The starting design was a 124-residue nanobody (VHH) modelled against a DUF3168 domain-containing protein from Campylobacter ureolyticus. Every structure and binding outcome here came from computation, with no experimental measurement behind it.

Target sequence: MMIINLVKYLKDNLGIEFYPEIAPKSAKSPCGVYNIINESERISVNLGSFQTDFFIQIDIYTTSYKEAQIFKEKLKNALFGFERPIIALNFKESFEYDEYRLICEFESFE

Starting nanobody: QVQLVESGGGLVQAGGSLRLSCAASGFTFDDGPMGWYRQAPGKQRELVAAILTDGFINYGDSVKGRFTISRGNAKNTVYLQMNSLSVEDTAVYYCARWEWSSSGSGWETNTLYWGQGTQVTVSS

The two are predicted to dock like this:
């Protein structure tokens, strides 16, 4: 299953823990969160088979600006090298409640 | 206007070798992540090799130990050395690269660009 492979791959490459949907209060910074925002199936004419498209959100929480920029680059590099192509990668950064939040949205398929 | 141009594909006997090249042009940065994906008939496009901005390299499991990705002196060029080829390596090989743009809404977009592909056919 693509999301399981993705999360394991990201944990290995970034060296942080990832949680589904929301980080628990006990989570240590830095940490990551993953969500499948949408999942849909279609017939791929080029493959002659069903394809599952995913729209995924990854968040990374850090406590310093420098750390946030380091993880932004690490995440971008890791996603490029993932076994499935990553399409339409979008980033936004925010700072709220004394935390830096790196928000990453993208599409992939299997 | 961004371009990715692959070359070096062709017909080769099993056990043989090929070297693929990809030249990128029109991109803002020379050293963005670049890589190779491949697609065989009836299969999903899959990672072959990627060389990342920091020099980290990732290979698909089926090509580890046989294929080597490298970046040229001009960092907008990558090569894929393919050794010990087998029939299962038959596919169209696509060069891939990301490029940044800013939307002005606080979002940054990275677009994945593909070349037209180069056919590699391995005969038994």
């Amino acid at each position: 299953m693509m999301i399981i492979n993705l999360v394991k791959y990201l944990k290995d490459n970034l060296g942080i823990e990832f949680y589904p949907e929301i980080a628990p209060k006990s989570a240590k910074s830095p940490c990551g969160v993953y969500n499948i925002i949408n999942e849909s199936e279609r017939i791929s004419v080029n493959l002659g088979s069903f394809q599952t498209d995913f729209f995924i959100q990854i968040d990374i929480y850090t406590t310093s600006y420098k750390e946030a920029q380091i993880f932004k680059e690490k995440l971008k590099n890791a996603l490029f090298g993932f076994e499935r192509p990553i399409i339409a990668l979008n980033f936004k950064e925010s700072f709220e409640y004394d935390e830096y939040r790196l928000i990453c949205e993208f599409e992939s398929f299997e | 206007q961004v371009q990715l141009v692959e070359s070096g594909g062709g017909l080769v006997q099993a056990g043989g070798s090929l070297r693929l090249s990809c030249a990128a042009s029109g991109f803002t940065f020379d050293d963005g992540p670049m890589g190779w994906y491949r697609q065989a008939p009836g299969k999903q496009r899959e990672l072959v090799a990627a060389i990342l901005t920091d020099g980290f390299i990732n290979y698909g499991d089926s090509v580890k130990g046989r294929f080597t990705i490298s970046r040229g002196n001009a960092k907008n060029t990558v090569y894929l050395q393919m050794n010990s080829l087998s029939v299962e390596d038959t596919a169209v090989y696509y060069c891939a690269r990301w490029e940044w743009s800013s939307s002005g809404s606080g979002w940054e977009t990275n677009t994945l660009y593909w070349g037209q592909g180069t056919q590699v056919t391995v005969s038994s």

Numbering is sequential along each chain rather than by an antibody scheme. The nanobody surrounded target F80 with P33 from CDR1, A50 and L52 from CDR2, and W98 from CDR3. Further along CDR3, E108 and N110 paired backbone to backbone with target F91 and L89, while W107 lay across the target's strands. The framework also took part: Y37 and W114 rested on target P85, and R45 and L47 hydrogen-bonded to target R84 and E83. Each candidate was made from, and compared with, the best design so far, called the parent.

Candidate 1 carried P33→W and W98→M and was much less likely to bind, by the model. Both original residues touched target F80, and W98 also reached target K76, L79, I86 and L89. The candidate could not be placed reliably, perhaps because the surface around F80 had been reshaped from both CDR1 and CDR3.

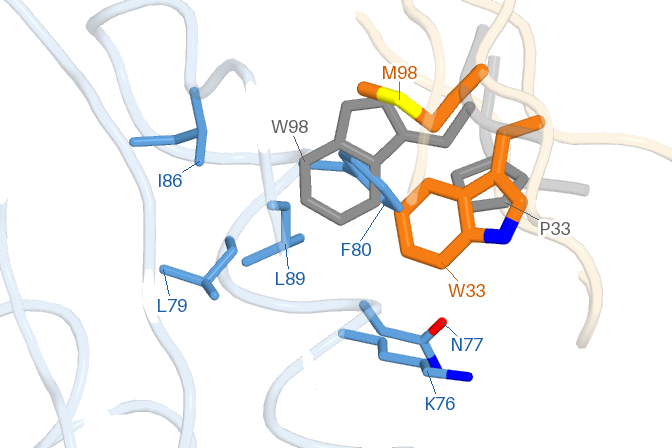
P33→W and W98→M near target L79, F80, I86 and L89, with old side chains gray, new ones orange and target residues blue. Throughout, dashed lines are the polar contacts of just the one model drawn; some don't hold up in repeat predictions, and the text doesn't count them.

Candidate 2, with M34→L and T109→S, left predicted affinity about level. Binder position 34 only grazed target F80 either way, and serine kept threonine's hydrogen bond to target N90, as their shared hydroxyl would allow. The starting design remained the parent.

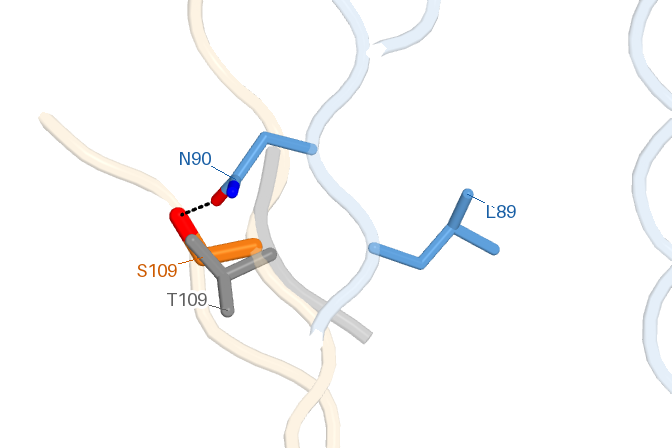
T109→S beside target L89 and N90.

Candidate 3 combined L52→N with S105→Y and came out ahead in the prediction. In CDR2, leucine's packing against target N77 and F80 gave way to a hydrogen bond with N77, a natural pairing of amides. In CDR3, Y105 made a backbone hydrogen bond to target K92, which serine had scarcely reached. Either mutation could have helped, and both passed into the new parent.

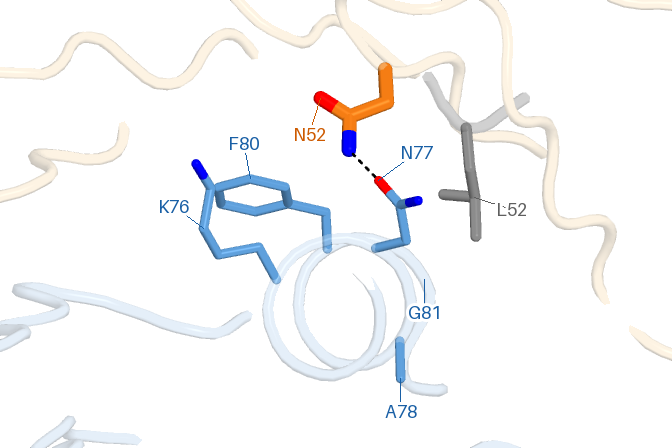
L52→N near target K76, N77 and F80.

Candidate 4 introduced W98→R and W107→H, and its predicted affinity was lower. R98 preserved the contact with target F80 and the hydrogen bond to the target I86 backbone, and added packing on target L89. H107 retained only target K92, whereas tryptophan had also covered N90, F91, I103 and E105. The smaller ring seemed the likelier cost, and the parent was kept.

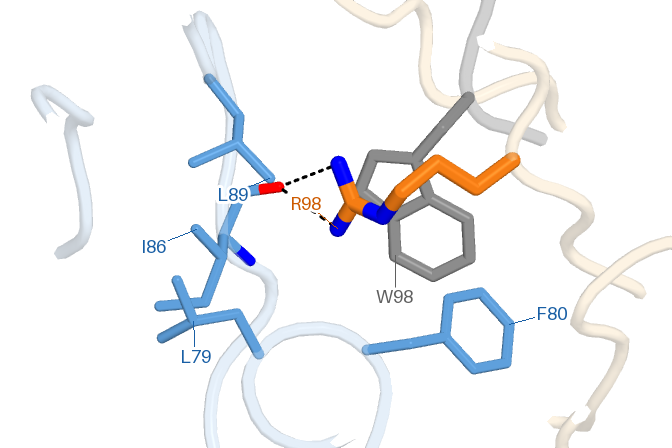
W98→R among target L79, F80, I86 and L89.

With N52→R and E108→N, candidate 5 fell far behind in the prediction. It replaced the amide bonded to target N77 with a long cation and removed the charge that paired with target K72. Either could have hurt, but the model gave no dependable arrangement to inspect.

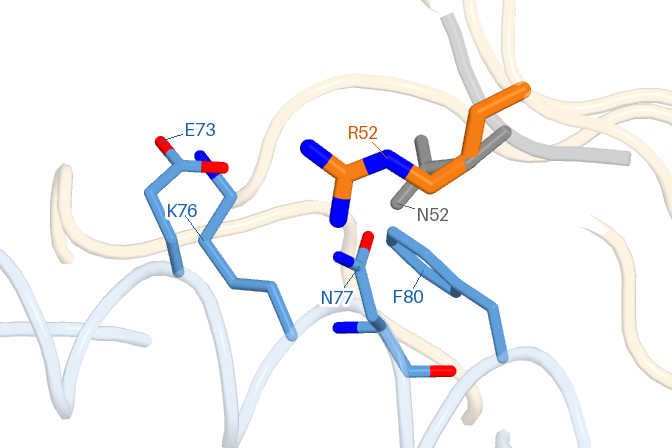
N52→R overlaid on the parent's pose, near target E73, K76, N77 and F80.

Candidate 6 paired W98→R with N110→S and was expected to be a much stronger binder. R98 still bonded to the target I86 backbone, but leaned on target L89 instead of F80. S110 kept the backbone pairing with target L89 and traded asparagine's packing for further hydrogen bonding to the L89 backbone and to target N90. Binder D54 also gained a bond to target N77. A small hydroxyl side chain may have let CDR3 fit the strand better, although neither mutation was tested alone. This became the parent.

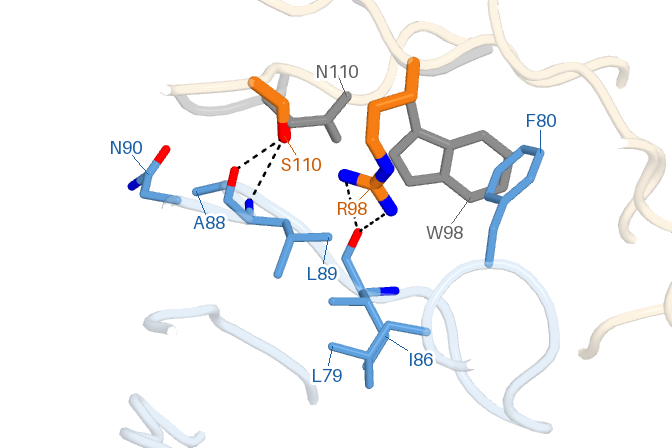
W98→R and N110→S with target F80, I86, L89 and N90.

Candidate 7 made the reversions R98→W and Y105→S, and predicted affinity dropped sharply. Tryptophan spread over target L79, F80, I86 and L89 but lacked arginine's bond to the I86 backbone, and binder S110 lost its bond to target N90. Position 105 was marginal to the interface either way, which pointed toward position 98 as the cause.

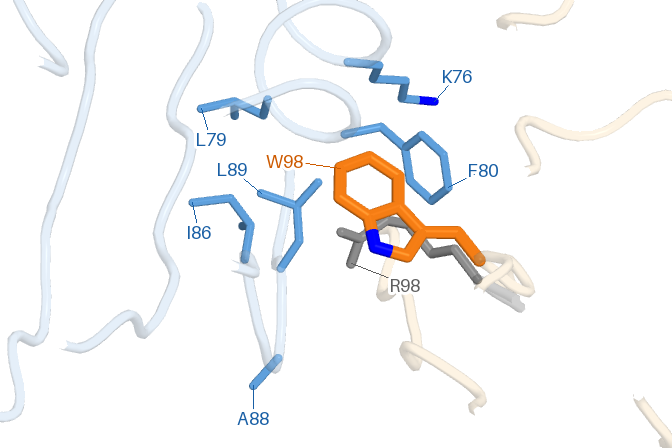
R98→W among target L79, F80, I86 and L89.

Candidate 8, bearing M34→L and L112→V, was far less likely to bind, by the model, and had no trustworthy placement. L112 had rested against target F80, which the shorter valine might not reach. M34→L had appeared in a neutral pair earlier, making position 112 the stronger suspect.

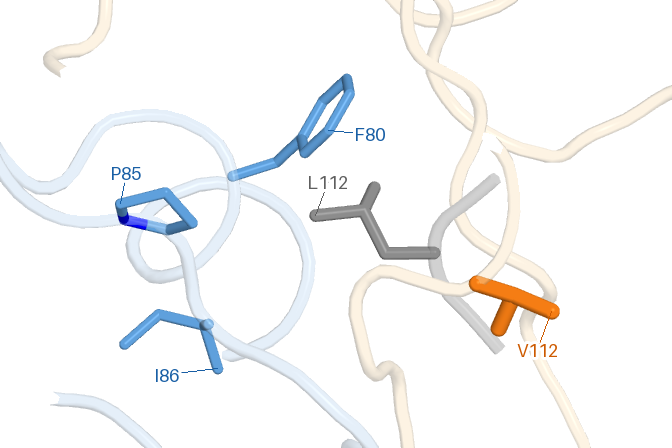
L112→V overlaid on the parent's pose, near target F80, P85 and I86.

Candidate 9 restored starting residues through N52→L and R98→W and came out far behind in the prediction. L52 touched target N77 and F80 just as N52 did in the parent. W98 again exchanged the bond to the target I86 backbone for wider hydrophobic contact. Together with candidate 7, this suggested that arginine suited the site better, at least alongside S110.

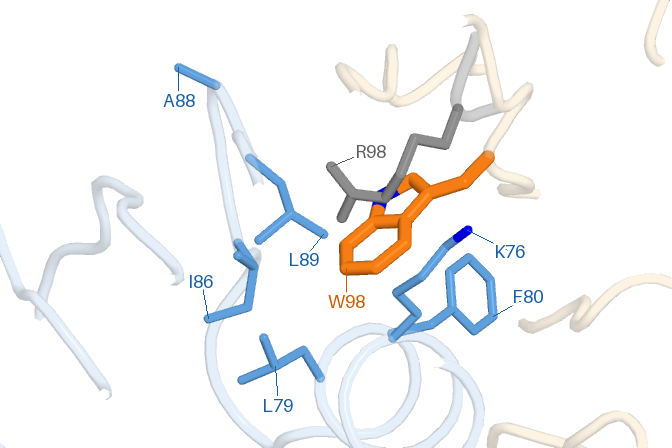
R98→W with target K76, F80, I86 and L89.

For candidate 10, W107→H and S110→W, predicted affinity was much lower. H107 held on to target K92 but let go of N90, F91 and E105. W110 kept the backbone pairing and lay against target K76 and L89, yet lacked serine's additional hydrogen bonds. The new packing apparently did not repay those losses.

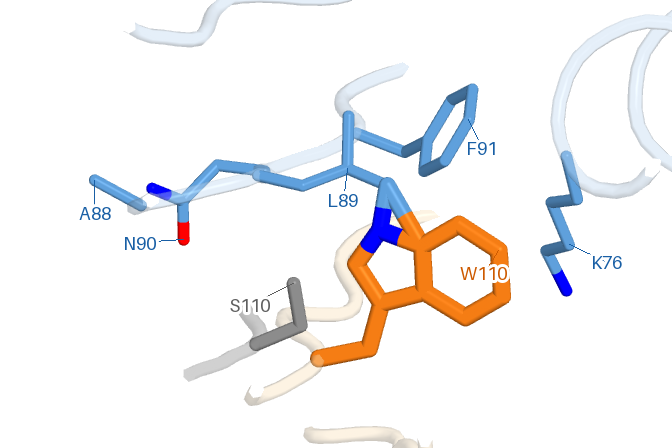
S110→W near target K76, L89, N90 and F91.

Candidate 11 joined W107→H to S110→I and was expected to be a far weaker binder. Its geometry was too uncertain to read contacts from. Plausibly, it suffered from both a smaller ring over the target's strands and a branched, nonpolar residue where serine had bonded to target L89.

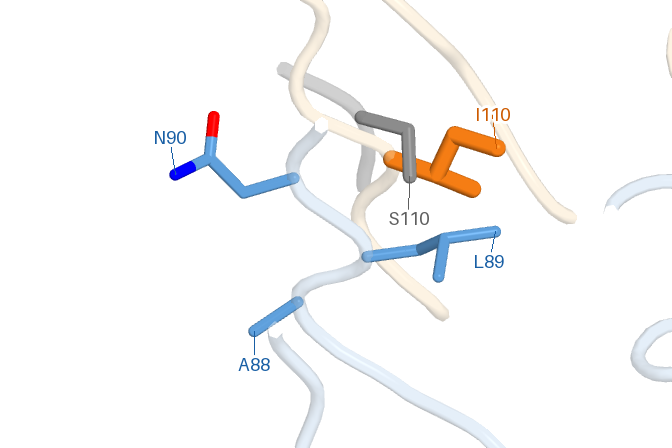
S110→I beside target A88, L89 and N90.

Candidate 12 changed CDR2 with D54→K and N58→Y, and the model rated it much less likely to bind. In the parent, D54 bonded to target N77 and N58 to that residue's backbone. Reversing a charge and adding a ring may have disrupted this polar patch, though no reliable complex emerged to confirm it.

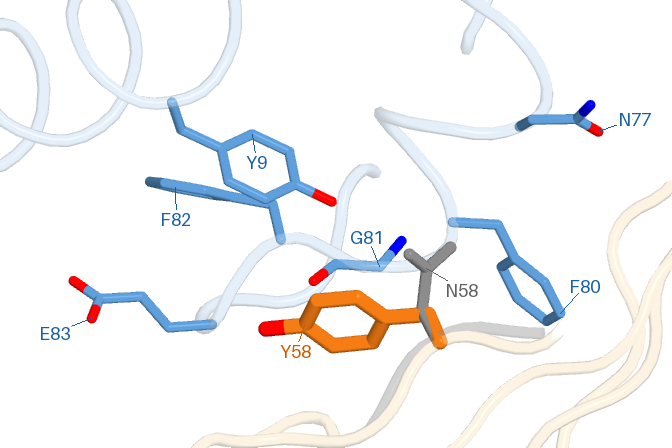
N58→Y overlaid on the parent's pose, near target Y9, N77 and G81.

P33→V and N58→Q put candidate 13 far behind in the prediction. Proline had sat against target F80, and asparagine against target G81 while bonding to the N77 backbone. Valine frees the backbone and glutamine moves the amide outward, so either might have spoiled the fit. The model could not settle where this candidate sat.

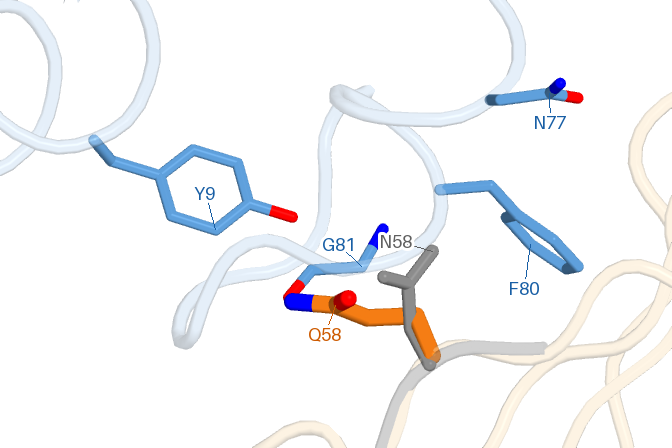
N58→Q overlaid on the parent's pose, near target Y9, N77, F80 and G81.

Candidate 14 had N58→F and W100→Y, with much lower predicted affinity. Phenylalanine's side chain could not supply the bond to the target N77 backbone, and tyrosine offered less surface than the tryptophan covering target K76, L89 and F91. Without a credible placement, these explanations remained guesses.

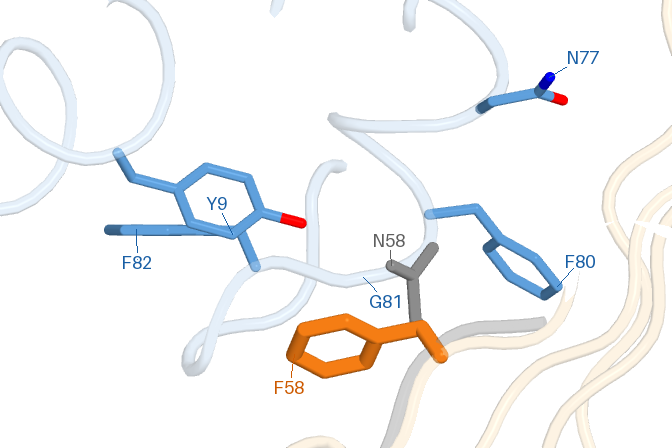
N58→F overlaid on the parent's pose, near target Y9, N77, G81 and F82.

Candidate 15, with F56→Q and G106→W, came out roughly even in the prediction. Q56 largely withdrew from target N77, while W106 paired its backbone with target E93, a bond glycine had not made. Neighboring binder W107 lost contact with target N90 and F91. Gains and losses may have cancelled, and neither mutation was kept.

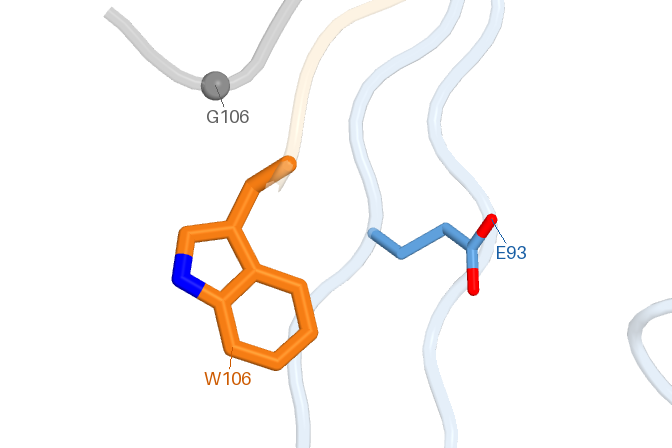
G106→W beside target E93.

Candidate 16 carried E108→T and S110→L and was expected to bind much more weakly. Backbone pairing with target F91 and L89 survived, but T108 lost the salt bridges to target K72 and K76. L110 touched target K76 and F91 at the expense of serine's extra hydrogen bonds. Backbone pairing alone seemed insufficient along this strand.

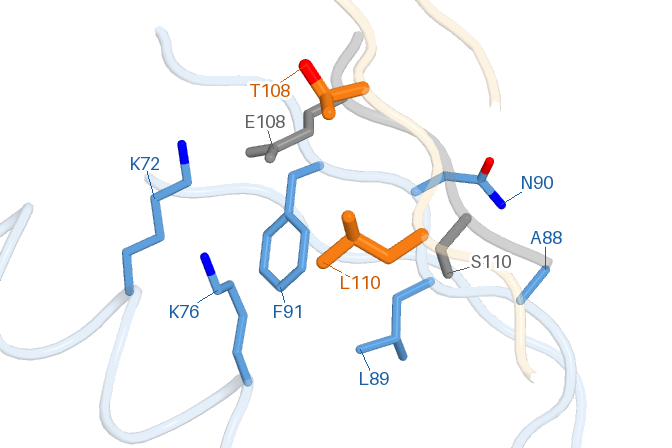
E108→T and S110→L with target K72, K76, L89 and F91.

With G35→L and S110→D, candidate 17 was far less likely to bind, by the model. G35 had sat at the fringe of target F80, where leucine may have lacked room. Aspartate put a negative charge where serine had bonded to the target L89 backbone. No dependable structure was available to separate these effects.

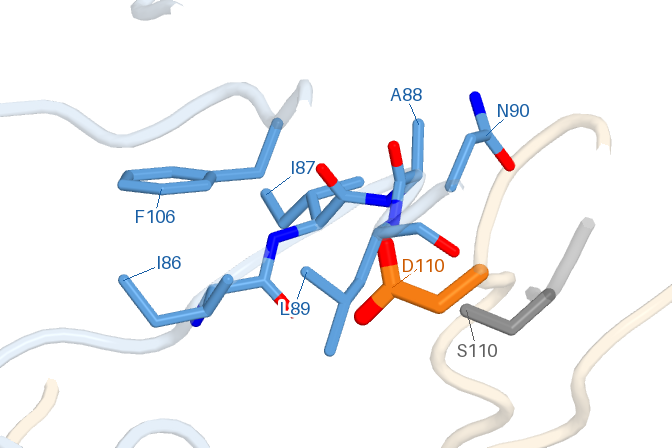
S110→D overlaid on the parent's pose, near target A88, L89 and N90.

Candidate 18 combined T109→L with S110→M, and predicted affinity fell steeply. Small hydroxyl residues contacting target N90 and L89 became larger and nonpolar. The new contacts were uncertain, but the result matched those of the other pairs that replaced S110.

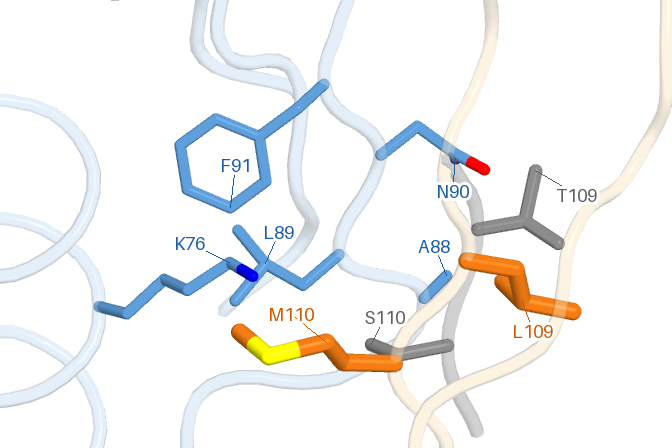
T109→L and S110→M near target K76, L89, N90 and F91.

Candidate 19, with I51→L and Y105→Q, was expected to bind about as well as the parent. Before and after, binder position 51 only brushed target F80 and position 105 only brushed target K92, which probably explained the tolerance. The parent was retained.

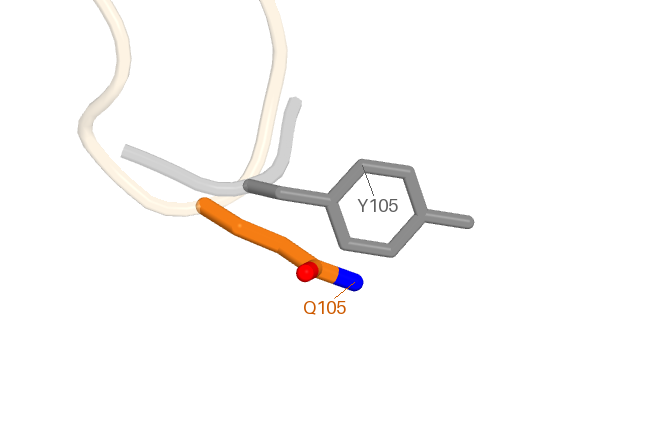
Y105→Q, with no target residue close enough to be drawn.

The best design overall was candidate 6, which carried L52→N, W98→R, S105→Y and N110→S. It came out far ahead of the start in the prediction, with a confidently modelled interface.

Final nanobody: QVQLVESGGGLVQAGGSLRLSCAASGFTFDDGPMGWYRQAPGKQRELVAAINTDGFINYGDSVKGRFTISRGNAKNTVYLQMNSLSVEDTAVYYCARREWSSSGYGWETSTLYWGQGTQVTVSS

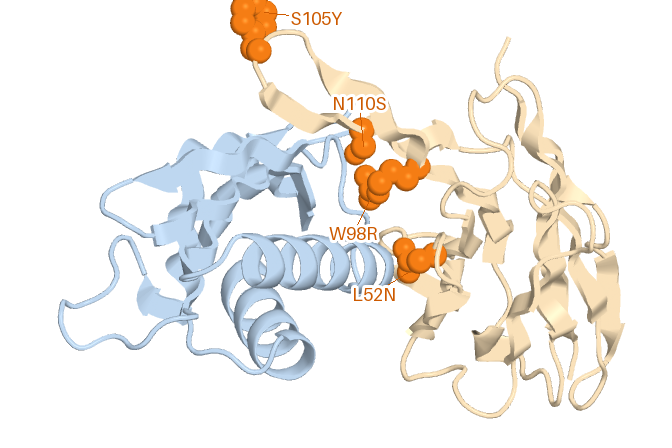
The whole final complex, with the target pale blue, the binder pale orange and the side chains that differ from the start as orange spheres.

Because mutations always came in pairs, the preferences at individual positions were inferences. The predictions favored a binder that enclosed target F80 with P33, A50, N52 and L112, and that met target N77 with short polar side chains at positions 52, 54 and 58. Framework Y37 and W114 supported the fit at target P85 but were never varied. In CDR3, the favored residues were arginine at 98 to bond with the target I86 backbone, broad aromatic rings at 100 and 107, an acid at 108 facing target K72 and K76, and a small serine at 110 beside target L89 and N90.

Binder positions 51, 56, 105 and 106 tolerated the changes tried in the best design, without further predicted gain. The predictions argued against enlarging residue 58 or 110, replacing P33, shrinking W107 or L112, removing the charge at 108, or returning R98 to tryptophan. Along the target strand, they favored keeping hydrogen bonds and salt bridges over adding hydrophobic bulk.